# Tuning a nanobody against gas vesicle protein GvpG

The target is the gas vesicle protein GvpG from Flavobacterium, or possibly one domain of it. The binder is a 122-residue nanobody.

Target sequence: MVKTQLQEVFGKLSPYVKNRVMPVIDILLERAEDLDSMNRKDNVDYYEDELESIMKEVRKIKYIEDQWQIMNAKLKNN

Starting design: AVQLQASGGGFVQPGGSLRLSCAASGFTSPPKAMGWFRQAPGKEREFVSYIILLIEYSYYEDSVKGRFTISRDNSKNTVYLQMNSLRAEDTATYYCAASRRYSGYSEAYKYWGQGTQVTVSS

Here is the predicted structure of the unmutated complex.
Amino acid sequence: MVKTQLQEVFGKLSPYVKNRVMPVIDILLERAEDLDSMNRKDNVDYYEDELESIMKEVRKIKYIEDQWQIMNAKLKNN
Amino acid sequence: AVQLQASGGGFVQPGGSLRLSCAASGFTSPPKAMGWFRQAPGKEREFVSYIILLIEYSYYEDSVKGRFTISRDNSKNTVYLQMNSLRAEDTATYYCAASRRYSGYSEAYKYWGQGTQVTVSS
Repeated sequence: MVKTQLQEVFGKLSPYVKNRVMPVIDILLERAEDLDSMNRKDNVDYYEDELESIMKEVRKIKYIEDQWQIMNAKLKNN
Repeated sequence: AVQLQASGGGFVQPGGSLRLSCAASGFTSPPKAMGWFRQAPGKEREFVSYIILLIEYSYYEDSVKGRFTISRDNSKNTVYLQMNSLRAEDTATYYCAASRRYSGYSEAYKYWGQGTQVTVSS
């Protein structure tokens, strides 16, 4: 299920980043649940386009987390 | 230069298992999806499975669902296809591919490996 895999990824976010992006996470999980509830074979083009759209937002969140991890690592080494 | 190297094919009896590997190299940034396709003699190439690398979401063609498992190695750019409960109908050349889209359509896959033969026979 798309929702389950997104929950795994979002569960690994740092608390600081998660708190900042929580409203976006909630929306993405709702959209993923809608995808999981449809018949993909009857809706292939819609399904694939929506999945691309969701994953675009997931990549933005990943980028924010990566930047936070870089900053956090610098503070520890200083 | 992007290269996909598929391996792990062979001969197996019905009900048997094989594990295919696809090693990827030369990507400057990870592909969005990696997948497996297969082609039997005289038939069109058909989708088997793909995995979304970022979230490890897997999608399967109905005829292999529950028997095949696609996975990735977190420490290497390698994708696997574990094939269990093999049937004669699974006999084909298996191709590994990489895409910038999350699709089961072969047209979405820009990079293709050399095939590896899987033969399921008594």

All structures and binding effects here are computed, not measured. Residues are numbered sequentially along each chain, without an antibody numbering scheme.

The starting design sits on a largely helical surface. Its CDR2 loop lays I52, L54, I55 and Y57 against a mostly nonpolar patch that includes target V2, L6, V9, L51 and M55, while binder Y50 and Y59 meet target R40. In CDR3, Y102 rests on the same patch, and R101, S103 and Y105 reach target D49, E48 and V44, respectively. K32 in CDR1 pairs with target E52 and lies near target R59, and framework D62 pairs with target K41.

Each mutant is built on, and compared with, the working design, meaning the best one so far.

1. Y105R replaces a CDR3 tyrosine that leans on target V44. The swap leaves the nanobody a stronger predicted binder. Arginine keeps the V44 contact and adds salt bridges to target D45 and E48, while binder Y50 settles against target R40. A long, positive side chain probably suits this acidic stretch of helix. Y105R joins the working design.

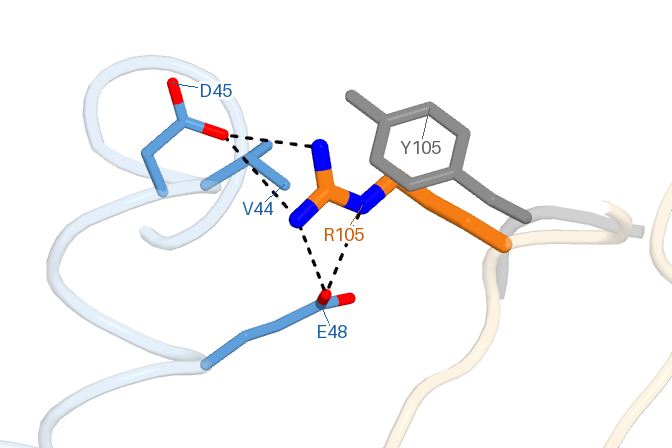
Y105R beside target V44, D45 and E48, with the old side chain in gray, the new one in orange and target residues in blue. Only one of the repeated predictions is pictured each time, with dashes for its possible hydrogen bonds; the discussion ignores those that don't recur across predictions.

2. Y102K changes the CDR3 tyrosine that lies across target L51, E52 and M55 and makes a backbone hydrogen bond to E52. With this swap, the binder is predicted to hold the target far less firmly. No reliable bound arrangement emerges, so the new contacts are unknown. Lysine probably cannot cover the leucine and methionine as a broad ring does, and Y102 stays.

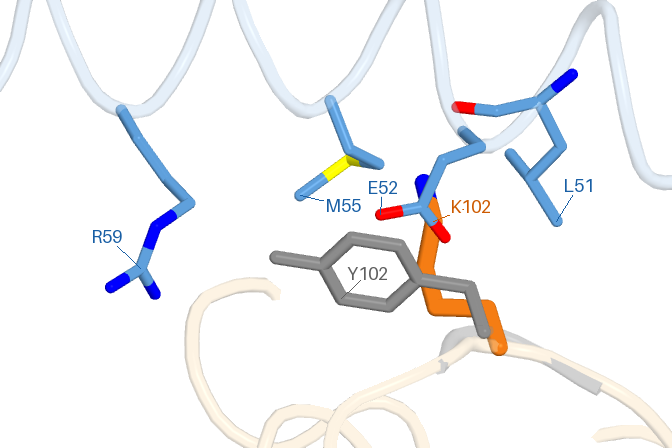
Y102K overlaid on the earlier design's pose, with target L51, E52, M55 and R59.

3. I55N and S103R come together. I55 in CDR2 nestles among target Q5, L6, V9 and M55, and S103 in CDR3 hydrogen-bonds to target E48. With the pair, the modelled association seems to deteriorate sharply, and the binder cannot be placed with confidence. Asparagine may be too polar for its surroundings, or arginine too large for the serine's space. The effects cannot be separated, and neither swap is kept.

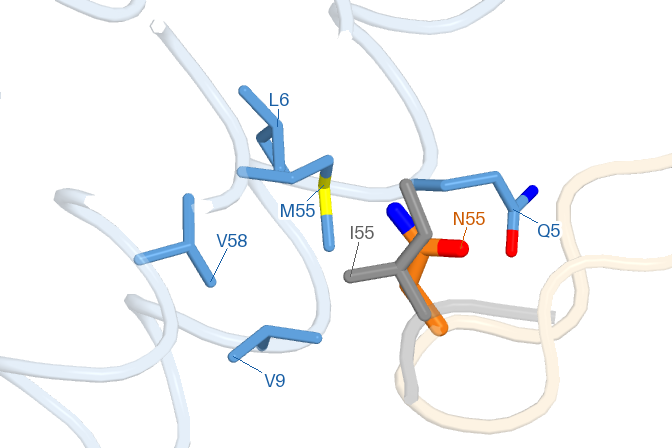
I55N overlaid on the earlier design's pose, with target Q5, L6, V9 and M55.

4. L54D puts an acid in place of the CDR2 leucine that touches target M55, R59 and K62. It makes predicted binding much weaker. There is no dependable complex to inspect, but leucine probably uses the methionine and the hydrocarbon stems of the two basic residues. A short, charged aspartate would offer those surfaces little, despite the positive charges nearby. L54 stays.

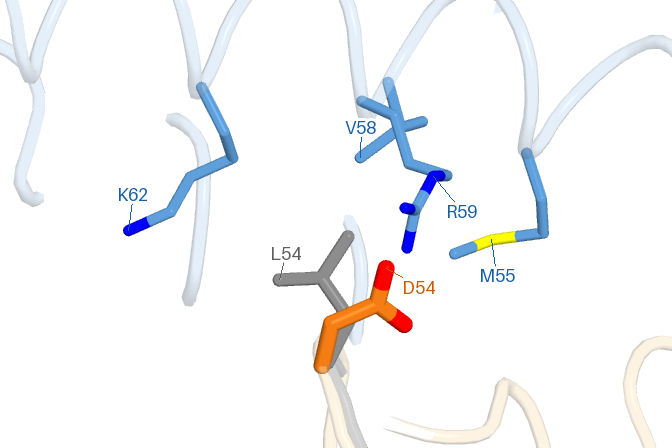
L54D overlaid on the earlier design's pose, with target M55, V58, R59 and K62.

5. Y57H alters a CDR2 tyrosine that rests on target M1, V2 and Q5 and hydrogen-bonds to target Y47. It would seem to leave computed affinity lower. Histidine keeps the packing but loses the hydrogen bond, presumably because it is shorter. Binder Y59 takes up contact with Y47, while binder Y50 lets go of target R40, so the cost may be spread across neighbors. The swap is dropped.

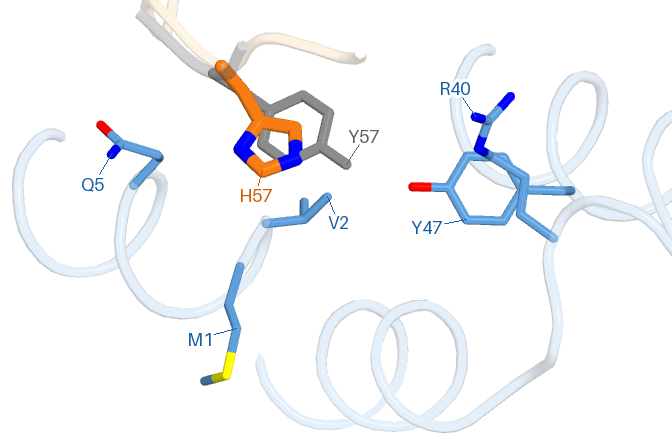
Y57H with target M1, V2, Q5, R40 and Y47.

6. Y59D replaces the CDR2 tyrosine that lies against target R40. Its predicted effect on binding is unfavorable. Aspartate still touches R40 and even forms a salt bridge with it, but binder Y50 loses both its hydrogen bond and its packing there. The new charge pair apparently does not repay the disturbance, so Y59 stays.

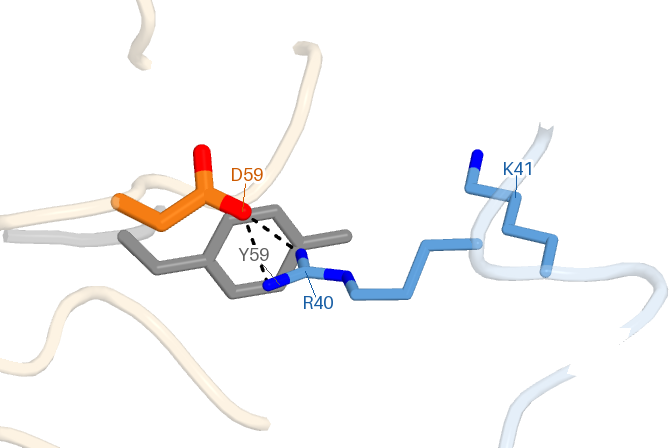
Y59D with target R40 and K41.

7. Y102R returns to the CDR3 tyrosine on target L51, E52 and M55. It leaves the nanobody a much weaker binder in the prediction, with no trustworthy placement on the target. Arginine could in principle pair with E52, as could lysine. That both fare badly suggests the tyrosine's fit matters more here than an opposite charge. The working design is unchanged.

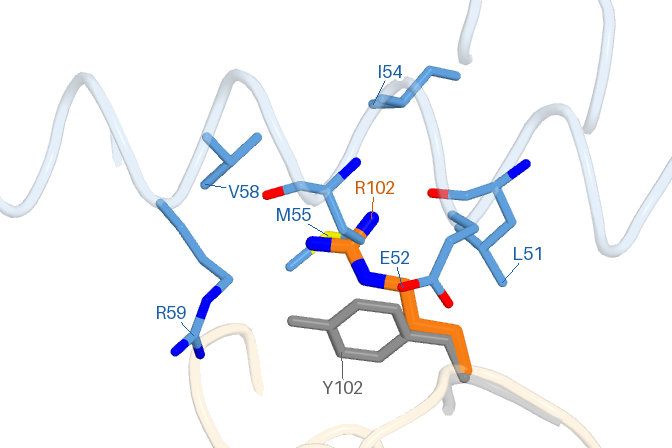
Y102R overlaid on the earlier design's pose, with target residues including L51, E52, M55 and R59.

8. K32Y exchanges the CDR1 lysine that forms a salt bridge with target E52. With tyrosine there, the binder is expected to hold the target far more firmly. The bridge is gone, and the ring lies against target R59. Binder I52 and L54 gain contact with target M55 and V58, respectively, while binder Y50 and R105 lose their packing on target R40 and V44. A likely reason for the gain is that a neutral ring gives R59 a flat partner where a like charge used to sit. K32Y is carried forward.

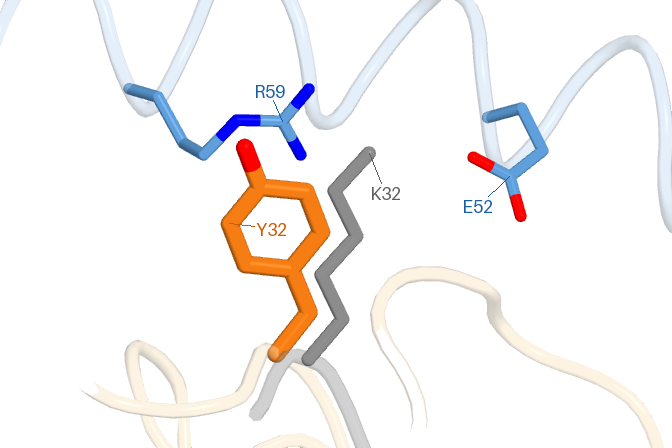
K32Y with target E52 and R59.

9. L54Y and Y102H change two loops at once. L54 in CDR2 now touches target M55, V58, R59 and K62. Y102 in CDR3 covers target L51, E52 and M55, with hydrogen bonds to E52 and R59. With both swaps, the computed association seems to deteriorate greatly, and no clear binding mode remains. Tyrosine may crowd the leucine's site, or histidine may cover too little of the nonpolar patch. Both are set aside.

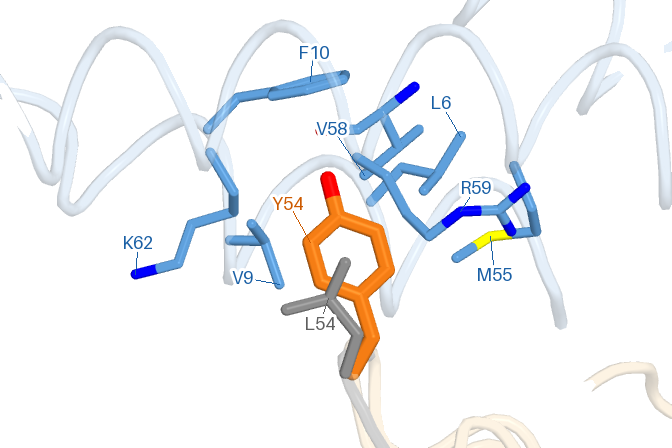
L54Y overlaid on the earlier design's pose, with target residues including M55, V58, R59 and K62.

10. S58T and R101T introduce two threonines. S58 in CDR2 has no lasting contact with the target, and R101 in CDR3 by now only grazes target E52. Together they make predicted binding stronger. Neither threonine gains a contact, but binder Y57 adds a hydrogen bond to target R40 and binder G104 a backbone one to target E48, while binder L54 slips off target V58. The loops may be settling differently, though the contacts do not reveal why, or which swap is responsible. Both enter the working design.

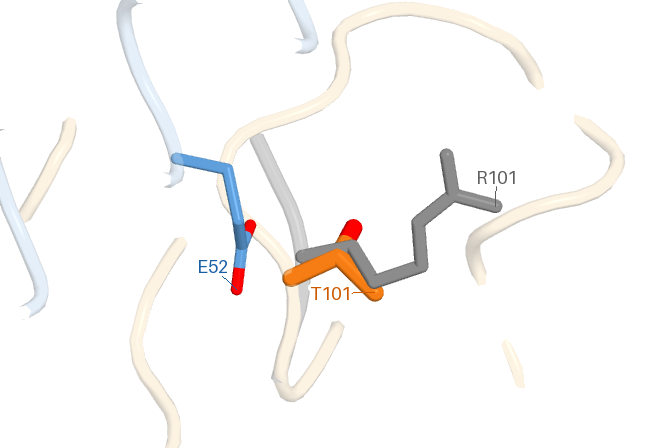
R101T with target E52.

11. L54Y is paired with S103Y. The CDR2 leucine sits against target M55, R59 and K62, and the CDR3 serine hydrogen-bonds to target E48. The pair would seem to leave predicted affinity far lower, and the bound geometry becomes uncertain. Both swaps add bulk, so crowding is plausible. L54Y has now appeared in two poorly ranked mutants, but never alone, so it cannot take the blame outright. Neither swap is kept.

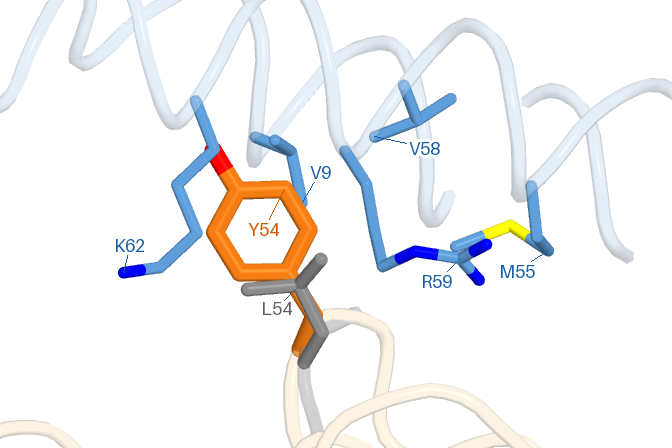
L54Y with target V9, M55, V58, R59 and K62.

12. Y32H puts a smaller ring at the CDR1 position that leans on target R59. Its computed effect on binding is roughly neutral. Histidine rests on R59 too, which suggests that a flat ring is the useful feature and the tyrosine hydroxyl is dispensable. The working design keeps Y32.

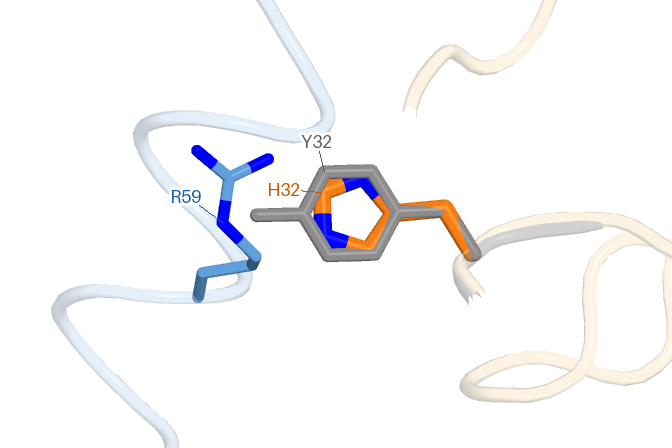
Y32H with target R59.

13. Y32E replaces the same tyrosine, next to target R59, with an acid. This leaves the nanobody a far weaker predicted binder. Glutamate touches R59 and forms a salt bridge with it, but binder G104 loses its hydrogen bond to target E48, and binder R105 its bridge to target D45. Repulsion from nearby target E52 may contribute. The site appears to prefer a ring to either charge, and Y32 stays.

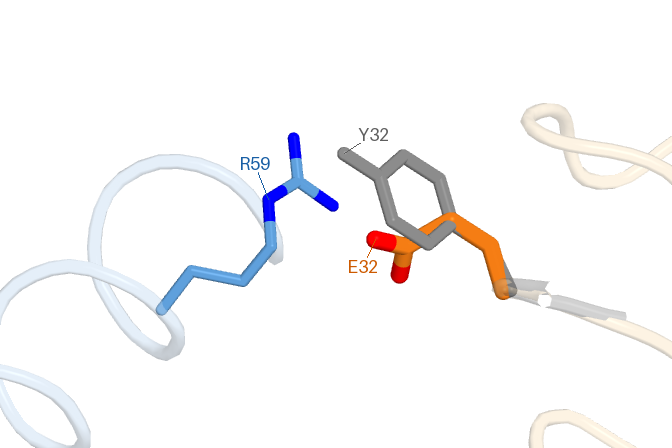
Y32E with target R59.

14. Y50N comes with R105K. Y50 in CDR2 lies against target R40 and hydrogen-bonds to it, while R105 in CDR3 bridges target D45 and E48. With these swaps, the modelled binder holds the target less firmly. Lysine keeps both salt bridges, but asparagine makes no stable contact, and binder Y57 also loses its bond to R40. That points toward Y50N, although no mutant tests it alone. Both swaps are dropped.

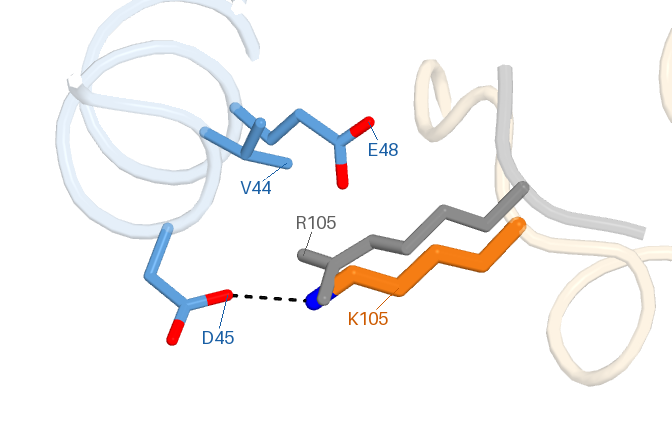
R105K with target V44, D45 and E48.

15. G104A adds a methyl group to the CDR3 glycine that makes a backbone hydrogen bond to target E48. With alanine, the predicted association seems to deteriorate severely, leaving no convincing docked structure. The loop may need a backbone shape that only glycine adopts easily, or there may be no room for a side chain. G104 stays.

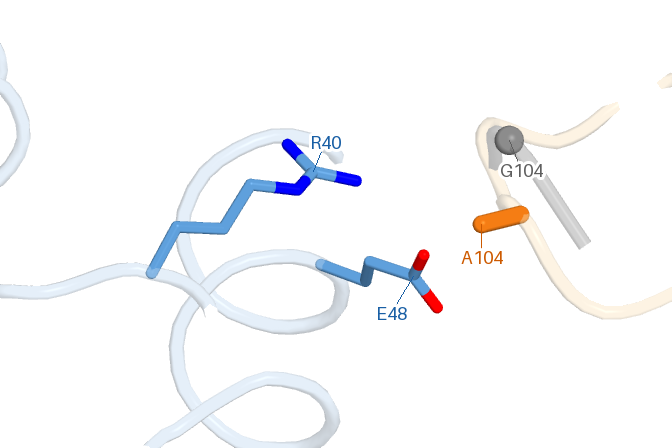
G104A with target R40 and E48.

16. I52A and I55M both fall in CDR2. I52 touches target L51, and I55 fits among target Q5, L6, V9 and M55, with a backbone hydrogen bond to Q5. The pair makes computed binding much weaker, and the binder's position is left unresolved. Alanine could leave a gap, and flexible methionine could fit less snugly than branched isoleucine. Either way, staying nonpolar appears not to be enough, and neither swap is kept.

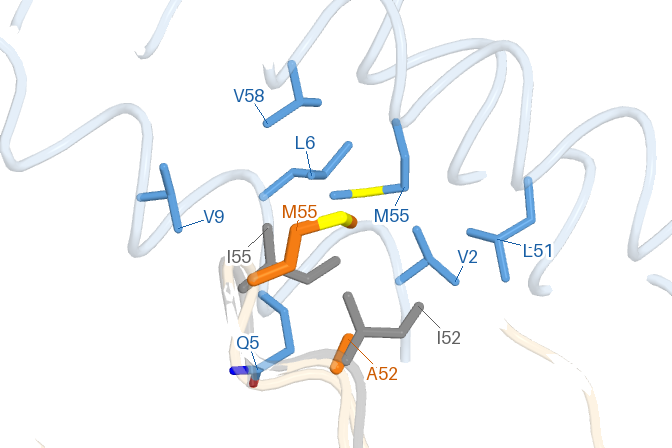
I55M and I52A overlaid on the earlier design's pose, with target residues including Q5, L6, V9, L51 and M55.

The best design of the series is mutant 10, which carries K32Y, S58T, R101T and Y105R. It is predicted to bind far better than the start, and its interface is modelled with confidence.

Final design: AVQLQASGGGFVQPGGSLRLSCAASGFTSPPYAMGWFRQAPGKEREFVSYIILLIEYTYYEDSVKGRFTISRDNSKNTVYLQMNSLRAEDTATYYCAASRTYSGRSEAYKYWGQGTQVTVSS

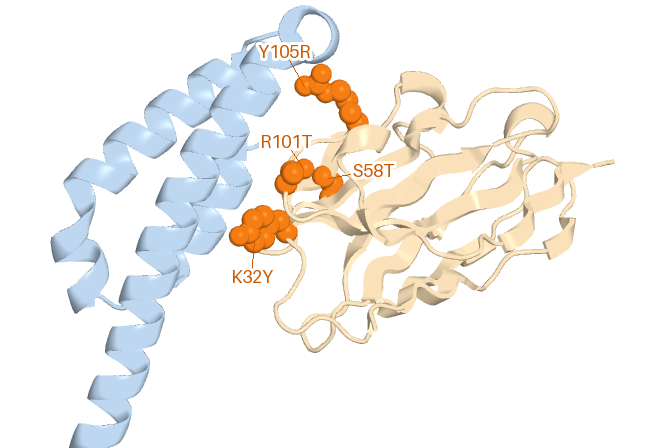
The final complex, with the target in pale blue, the binder in pale orange and the side chains that differ from the start as orange spheres.

For this target, the predictions favor a closely fitted nonpolar center. Binder I52, L54, I55 and Y102 cover the patch around target L6, V9, L51 and M55, and every mutant that alters one of them ranks far lower, though only positions 54 and 102 are tested singly.

Around that center, they favor a ring at binder position 32, either tyrosine or histidine, against target R59, and tyrosines at 50, 57 and 59 around target R40 and Y47. Target D45 and E48 are best met by a positive side chain at binder 105, with small S103 and G104 supplying hydrogen bonds to E48. Threonines at 58 and 101 are favored as a pair, probably indirectly.

The predictions argue against charge in the nonpolar center, added bulk at binder G104, and trading a ring for an acid just because a target arginine is close. At binder positions 32 and 59 that salt bridge forms, and predicted binding still falls.